Scientist: I'd like to start with the surface our binder covers. The target is a TetR family transcriptional regulator from Campylobacterota, possibly only one domain of it, and the binder is a nanobody. In the model it lies mostly across target helices, with a few loop residues at the edge.

Target sequence: MNKQPTREKLLDITFDEVYIHGYSATSVDTILKKAGIPKGSMYHYFKGKKALVLTMVEERLFPKMDLFFNFEKEEEVSVTDALRKTFAAMSRNRPLVTYGCPLYRLMVELSPVDSEFDAMLSAKVTQMQKKAAALLLSGIESGEFSDTLDPEAFAAYLLNSTWGVLSLSPTLSSPRKFIQHSKFILETLKQY

Starting nanobody: QVQLVESGGGLVQPGGSLRLSCVDSRSISDYLFRNWYRQAPGKERELVAALSSDGVPIYADSVKGRFTISRDNAKNTVYLQMRDLKPEDTAVYYCNLQYGLLSLGSPWGQGTQVTVSS

Predicted complex (target, then binder):
């Protein structure tokens, strides 16, 4: 069971702590206690909390965003159907529905107050927006959507509204409400 | 407890093929993805391929067209078929079941070594 190197164990625990509690409320001492290692071992890998969290963002958070905000499609599948599948997969992701998007939550907390986090997190958001816009543009090129659709504007709308719904309190969130949100996005897209 | 067992690694010459297998002892369930990661010496662990519960594959750009992820639900097994292997594919390959966003409770296998050398 202890097949994971100490470094990887630290990153996994850090992701969960920061995702659940936020950056500011997460302490290195709590992470070390959960990992079962002394502080000296942590400093061998990371020079402090910020270095640990920056590395966790790159090696844990960003790969998860690529999985869950998937804007790829198979050749024979319409853009609308590809998006429907992605939204359906998100609705089955209980932590996503309960605690929201880890990227967006961290960005809201840290981007206004830390330029290094802001640069890293905003670059990822821009990448996600470009991928969504490219998917929508491919629908224009195939004739699925009218060329009156603005792919960049709609991609921003799609992501921002989805982050809004995912950021509601756990009491207000549910897989059903998330699917209702996705239905509105897809119906709006159909107007093109 | 869910236990994952990888197999199929080995030594192969450039241009060769291997098929990795990952068997899930518990059979199934409410997973979101079955993933393959790899970690080369001195490098970060990276996602190689993922297969959603709906059967949608996702590949890292470095392996698109050469690797194929698939599954056999009757055997609770996910496969990674690797073709046209290159020295840069040398790594320990890990399988992972991902139930959601949280890392805890998402089991990993022990890893299987793939070595591509001329």
């Amino acid at each position: 069971m202890n097949k994971q190197p100490t470094r990887e164990k630290l990153l996994d625990i850090t992701f969960d702590e920061v995702y659940i509690h936020g950056y500011s409320a997460t302490s290195v001492d709590t992470i070390l206690k959960k990992a079962g290692i002394p502080k000296g071992s942590m400093y061998h890998y990371f020079k402090g909390k910020k270095a640990l969290v920056l590395t966790m963002v790159e090696e844990r958070l960003f790969p998860k965003m690529d999985l869950f905000f998937n804007f790829e499609k198979e050749e024979e599948v319409s853009v609308t159907d590809a998006l429907r599948k992605t939204f359906a997969a998100m609705s089955r992701n209980r932590p996503l529905v309960t605690y929201g998007c880890p990227l967006y939550r961290l960005m809201v907390e840290l981007s206004p107050v830390d330029s290094e986090f802001d640069a890293m997190l905003s670059a990822k958001v821009t990448q996600m927006q470009k991928k969504a816009a490219a998917l929508l543009l491919s629908g224009i090129e195939s004739g699925e959507f009218s060329d009156t659709l603005d792919p960049e504007a709609f991609a921003a709308y799609l992501l921002n509204s989805t982050w809004g719904v995912l950021s509601l309190s756990p009491t207000l969130s549910s897989p059903r409400k998330f699917i209702q949100h996705s239905k509105f996005i897809l119906e709006t897209l159909k107007q093109y | 407890q869910v236990q994952l067992v990888e197999s199929g690694g080995g030594l192969v010459q450039p241009g060769g093929s291997l098929r990795l297998s990952c068997v899930d002892s518990r059979s199934i369930s409410d997973y979101l993805f079955r993933n393959w990661y790899r970690q080369a010496p001195g490098k970060e662990r990276e996602l190689v391929a993922a297969l959603s519960s709906d059967g949608v594959p996702i590949y890292a750009d470095s392996v698109k067209g050469r690797f194929t992820i698939s599954r056999d639900n009757a055997k609770n097994t996910v496969y990674l078929q690797m073709r046209d292997l290159k020295p840069e594919d040398t790594a320990v390959y890990y399988c992972n079941l991902q139930y959601g966003l949280l890392s805890l409770g998402s089991p990993w296998g022990q890893g299987t070594q793939v070595t591509v050398s001329s």

Colleague: Numbering runs sequentially along each chain, so it isn't an antibody scheme. The target surface mixes greasy residues (F15, Y19, I20, L67, F68, P95, L96, P102) with acids (E8, D12, D16, E59) and bases (R60, K64, R92). On the starting binder, CDR3 does much of the work: L101 and L102 meet the greasy part, while S103 and L104 run along D12 and D16. L32 and F33 in CDR1 cover F68 and its neighbors, and D54 in CDR2 forms a salt bridge with R92. Keep in mind that poses and outcomes alike are computed: a structure prediction model scores each interface, and no experiment has confirmed any of it.

Scientist: The starting design is the reference, then. If you have time, could you check for me whether F33→N/A50→I gives the target a stronger partner?

Colleague: No, a weaker one is predicted, so the reference stays. F33, in CDR1, rests on target L67 and F68; A50, in CDR2, only grazes L67. The model doesn't settle on a pose for the variant. Polar asparagine probably suits that greasy pair poorly, but the two substitutions can't be separated.

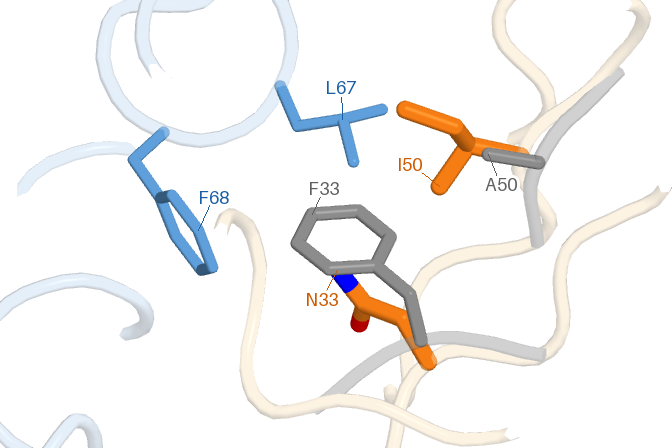
Close-up of F33→N/A50→I laid onto the earlier design's pose, with the old side chains gray, the new ones orange, and target residues L67 and F68 blue. Each close-up shows one of several predicted models, with close polar atoms joined by dashes; some don't hold up in repeat predictions, and the text doesn't count them.

Scientist: True or false: L104→F strengthens binding to the target.

Colleague: False; binding is predicted to get weaker, and the reference holds. L104, in CDR3, lies against target D16 and bonds to it through its own backbone. The variant's placement is uncertain, so the fate of that bond is unknown. Phenylalanine's extra bulk may be hard to fit beside D16.

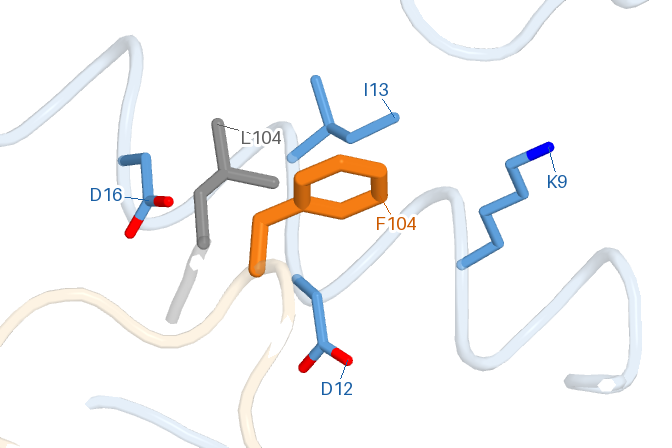
Close-up of L104→F with target residues K9, D12, I13 and D16.

Scientist: What is the net effect on binding when the reference is altered to give the F33→I variant?

Colleague: A net loss in predicted binding; the reference is unchanged. This isolates position 33. The phenylalanine covers target L67 and F68, and the model gives no reliable placement for its replacement. Isoleucine is still greasy, so the likely cost is the smaller, non-aromatic side chain.

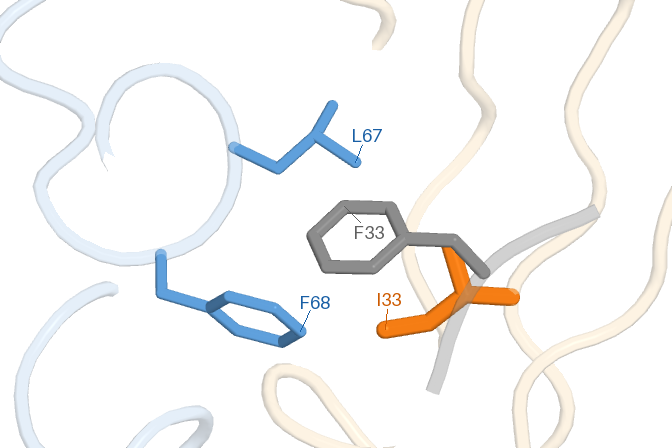
Close-up of F33→I laid onto the earlier design's pose, with target residues L67 and F68.

Scientist: Consider L32→V/S103→G. Does it raise, lower, or preserve binding to the target?

Colleague: It lowers it, by prediction, and the reference stays. L32, in CDR1, touches target F68 and N93. S103, in CDR3, sits against D12 and makes a backbone hydrogen bond to D16. No trustworthy pose emerges for the pair. Both new side chains are smaller, which may leave less contact, though neither can be blamed alone.

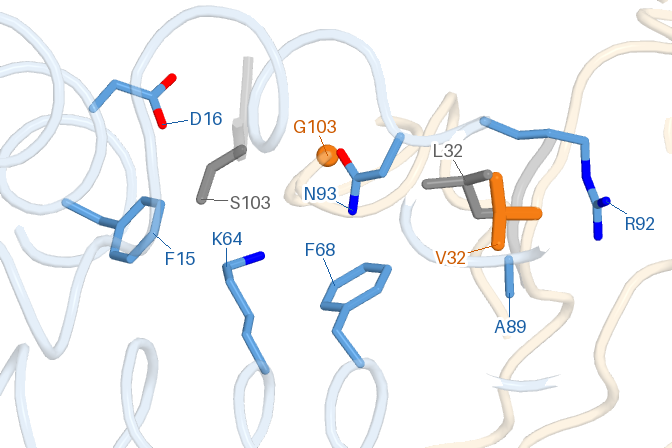
Close-up of L32→V/S103→G laid onto the earlier design's pose, with target residues F15, D16, K64, F68, A89, R92 and N93.

Scientist: If we introduced S103→P, should we expect the binder to improve?

Colleague: No, expect a decline; the reference is kept. Here S103 changes alone. The serine touches target D12, and its backbone bonds to D16. The model is unsure where the proline goes, but proline's stiff backbone could plausibly disturb that bond.

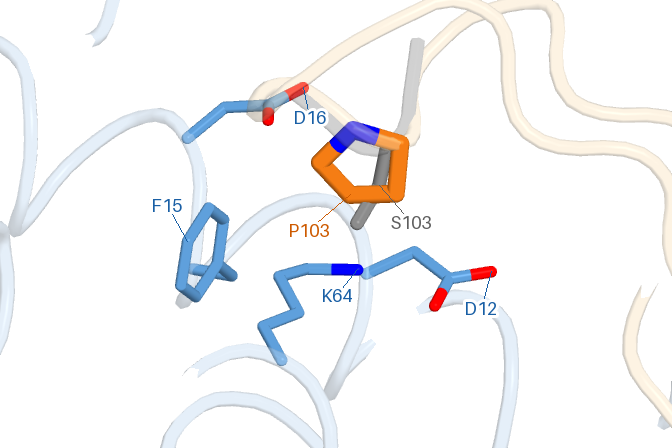
Close-up of S103→P with target residues D12, F15, D16 and K64.

Scientist: Rate F33→Y/L101→I: helps, hurts, or neutral?

Colleague: Hurts, according to the prediction, so the reference remains. F33 covers target L67 and F68. L101, in CDR3, reaches Y19, K64, F68, P95, L96 and P102, with a backbone bond to K64. The new contacts can't be read with confidence. Tyrosine keeps the aromatic ring and isoleucine stays greasy, so the old contacts don't explain the loss, nor show which substitution causes it.

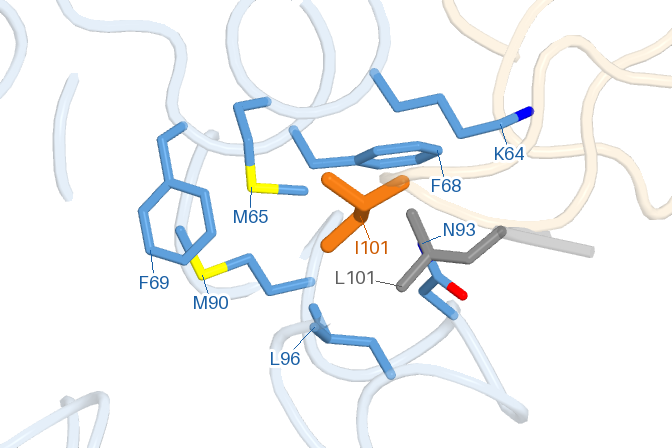
Close-up of L101→I laid onto the earlier design's pose, with target residues K64, M65, F68, F69, M90, N93 and L96.

Scientist: Could you also check whether F33→I/S103→L gives the target a stronger partner than the reference?

Colleague: No, a weaker one is predicted, and the reference stands. F33→I alone is already predicted to weaken binding. S103 adds contact with target D12 and the backbone bond to D16. The variant's pose is unclear; greasy leucine probably gains little beside two acids, but its own share is unknown.

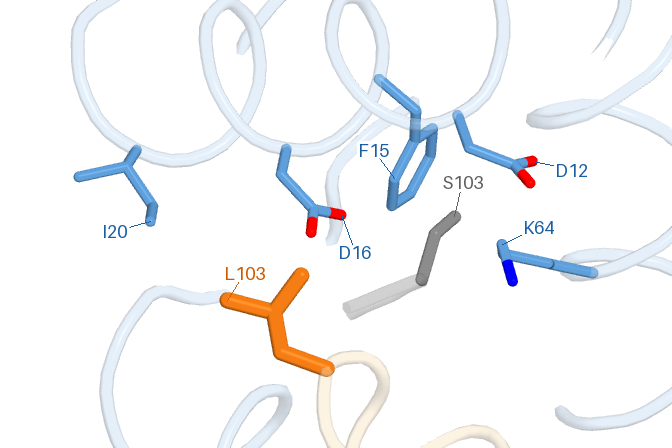
Close-up of S103→L laid onto the earlier design's pose, with target residues D12, F15, D16, I20 and K64.

Scientist: True or false: L101→F strengthens binding to the target.

Colleague: True; binding is predicted to improve by a large margin, and this variant becomes the reference. F101 keeps target Y19, K64, F68, L96 and P102, gives up P95, and adds F15, F69 and N93. Its backbone bonds to N93 as well as K64. Elsewhere, binder R45 gains a salt bridge with target D12, while L47 and I58 lose touch with L67. The larger aromatic side chain probably fills this greasy region better.

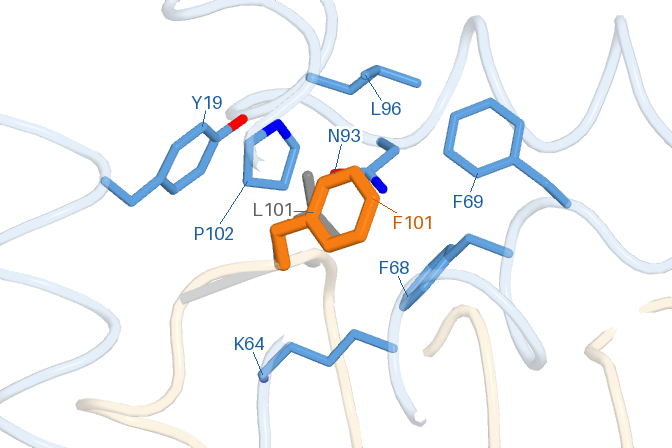
Close-up of L101→F with target residues Y19, K64, F68, F69, N93, L96 and P102.

Scientist: With F101 now in the reference, what is the net effect on binding of S103→D?

Colleague: A large net loss in predicted binding, so the F101 reference stays. In it, S103 touches target D12 and hydrogen-bonds to D16 and K64, besides its backbone bond to D16. Where aspartate would sit is not resolved. A negative charge next to D12 and D16 is likely repelled, even with K64 nearby.

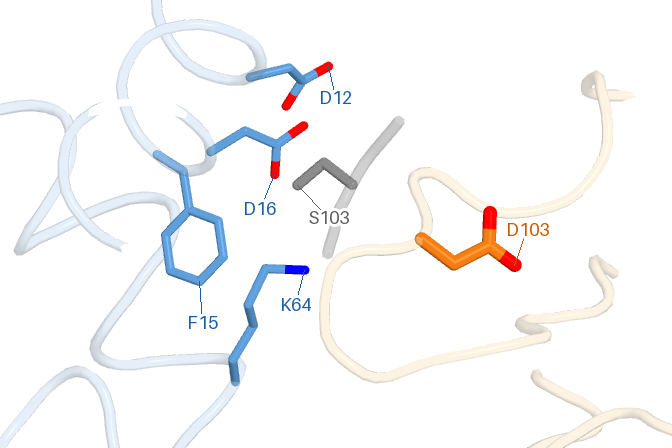
Close-up of S103→D with target residues D12, F15, D16 and K64.

Scientist: Consider L102→E. Does it raise, lower, or preserve binding?

Colleague: It lowers it, and the predicted drop is large; the reference holds. L102, in CDR3, nestles among target D16, Y19, I20 and P95, whereas E102 keeps only P95. Binder Q39 and R45 also lose hydrogen bonds, to E8 and Q4, though I58 regains L67. A charged acid is probably a poor match for a greasy site bordered by D16.

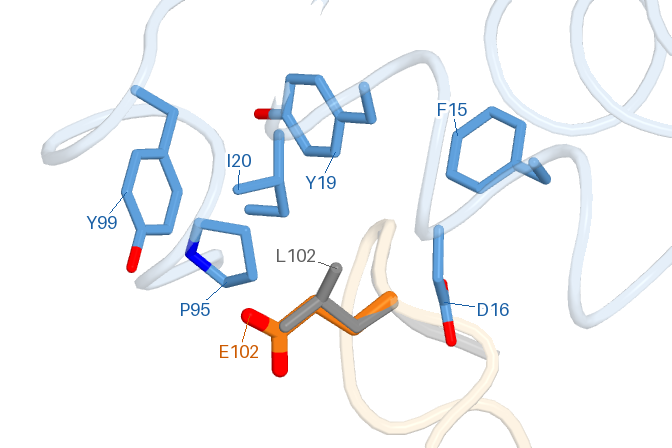
Close-up of L102→E with target residues F15, D16, Y19, I20, P95 and Y99.

Scientist: If we introduced L32→N, should we expect the binder to improve?

Colleague: No, expect a decline, with the reference unchanged. L32 touches target F68, R92 and N93. N32 keeps F68 and hydrogen-bonds to the backbone of R92, but loses N93. Away from the site, P57 and I58 gain contacts with E74 and L67, while Q39 and R45 lose theirs with E8. The new bond apparently doesn't repay the loss of a greasy side chain against F68.

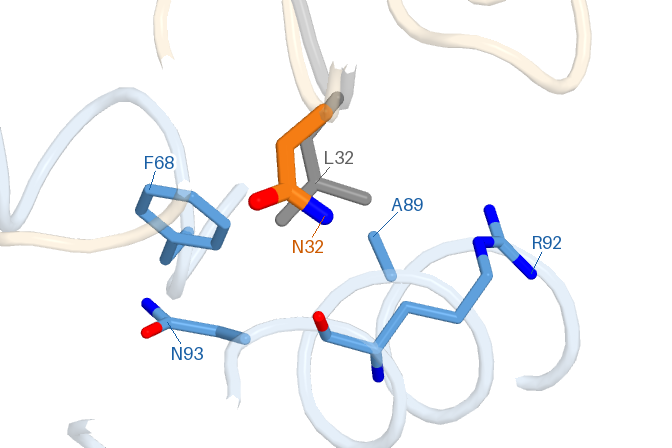
Close-up of L32→N with target residues F68, A89, R92 and N93.

Scientist: Rate V56→A/S103→H: helps, hurts, or neutral?

Colleague: Hurts, and badly, in the prediction; the reference stays. V56, in CDR2, has only a glancing contact with target E74, while S103 holds D12, D16 and K64. The variant's pose is too uncertain to read. The bulkier histidine may fit poorly where serine sits, but the pairing leaves that open.

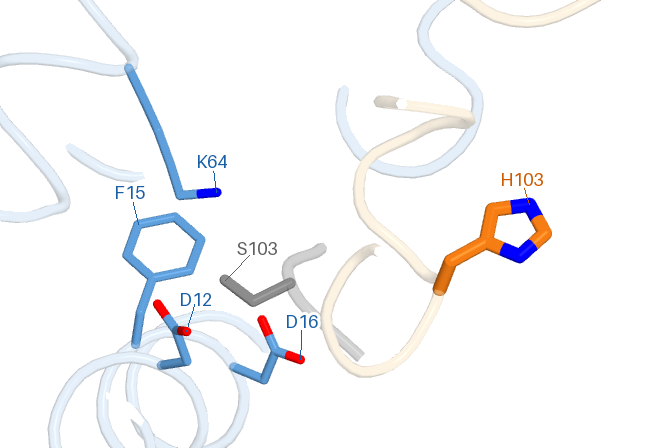
Close-up of S103→H laid onto the earlier design's pose, with target residues D12, F15, D16 and K64.

Scientist: Could you check whether Q98→E/L104→A gives the target a stronger partner than the reference?

Colleague: Yes, a stronger partner is predicted, and it becomes the new reference. Both positions are in CDR3. Q98 lies on target F68; E98 stays there and adds a salt bridge with the target's K64. A104 keeps the backbone bond to D16. P57 and I58 also gain E74 and L67, while F101 loses F69. The opposite charges at E98 and K64 offer a likely reason, though the two substitutions aren't tested apart.

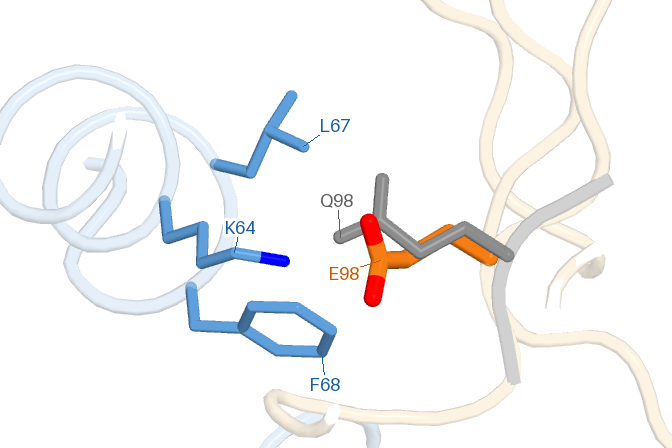
Close-up of Q98→E with target residues K64, L67 and F68.

Scientist: Against that new reference, true or false: S52→K/S103→P strengthens binding.

Colleague: False; binding is predicted to get much weaker, and the reference remains. S52, in CDR2, has no steady target contact, while S103 touches D12 and makes its backbone bond to D16. The model can't place the variant firmly. S103→P alone lowers predicted binding in the starting design, so proline is a reasonable suspect here, though not an isolated one.

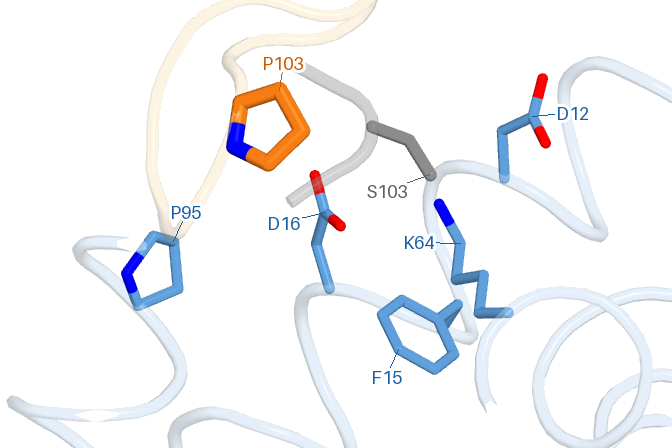
Close-up of S103→P laid onto the earlier design's pose, with target residues D12, F15, D16, K64 and P95.

Scientist: What is the net effect on binding of V56→N/S103→P?

Colleague: A large net loss, again by prediction, and the reference is kept. V56 rests on target K85, and S103 has the same D12 and D16 contacts as before. The new pose is unreliable. Proline's rigidity may again be at fault, but the part played by asparagine can't be told.

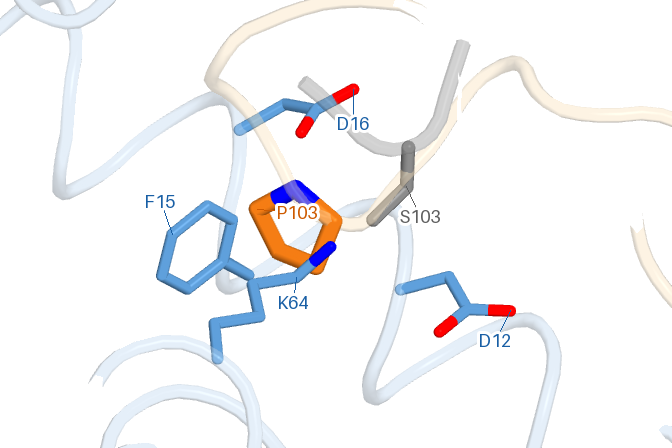
Close-up of S103→P laid onto the earlier design's pose, with target residues D12, F15, D16 and K64.

Scientist: Consider L32→Y/F101→H. Does it raise, lower, or preserve binding?

Colleague: It lowers it, with a large predicted drop, so the reference stands. L32 touches target F68, R92 and N93; F101 reaches F15, Y19, K64, F68, N93, L96 and P102. No dependable pose shows what replaces those contacts. Histidine is smaller and more polar than phenylalanine, a likely handicap in greasy surroundings, but L32→Y may contribute.

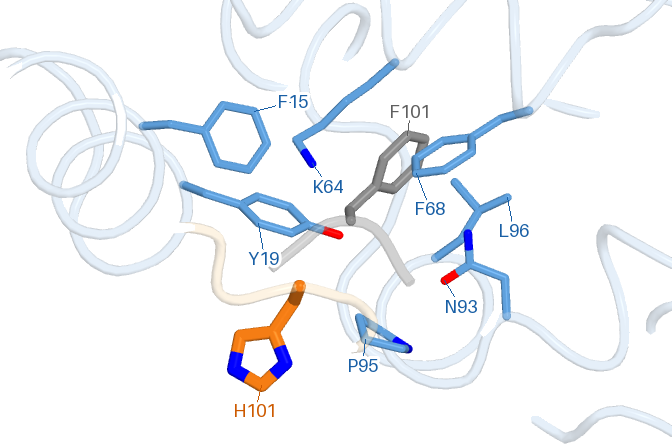
Close-up of F101→H with target residues F15, Y19, K64, F68, N93, P95 and L96.

Scientist: That was the last trial. Which design ends up best?

Colleague: The one carrying L101→F, Q98→E and L104→A. It is predicted to bind far better than the starting design, and its modelled interface is confident.

Final design: QVQLVESGGGLVQPGGSLRLSCVDSRSISDYLFRNWYRQAPGKERELVAALSSDGVPIYADSVKGRFTISRDNAKNTVYLQMRDLKPEDTAVYYCNLEYGFLSAGSPWGQGTQVTVSS

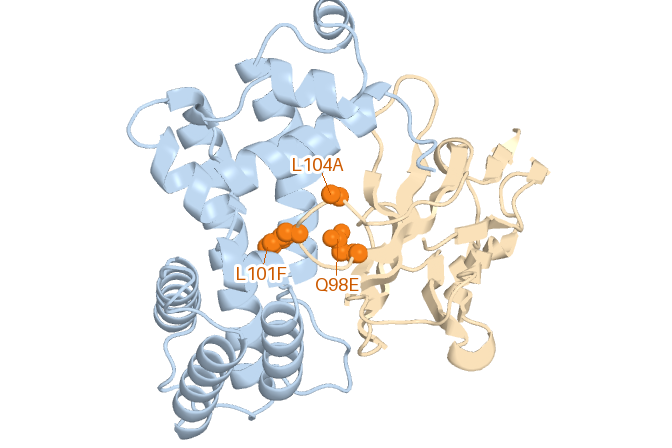
The whole final complex, with the target pale blue, the binder pale orange, and the side chains that differ from the start shown as orange spheres.

Scientist: So what does this target want from a binder?

Colleague: The predictions favor a greasy CDR3 core. Position 101 wants a large aromatic: phenylalanine clearly beats leucine among F15, Y19, F68 and L96, while isoleucine and histidine appear only in losing pairs. Position 102 wants a greasy side chain such as leucine, and glutamate should be avoided.

Position 103 favors serine beside D12 and D16. Proline and aspartate each lose when tried alone; glycine, leucine and histidine lose only in company, so the case against them is softer. At 104, phenylalanine is disfavored, while alanine is tolerated in a winning pair and keeps the backbone bond to D16. At 98, an acid that can reach the target's K64 looks promising, though its benefit isn't separated from that of A104.

In CDR1, keep phenylalanine at 33 over L67 and F68, since isoleucine alone loses, and leucine at 32, since asparagine alone loses. The evidence on other replacements there comes from pairs.

Around this core, the final model keeps D54 paired with target R92, and R45 with D12. Those two were never varied, so keeping them is a sensible default, not a tested lesson.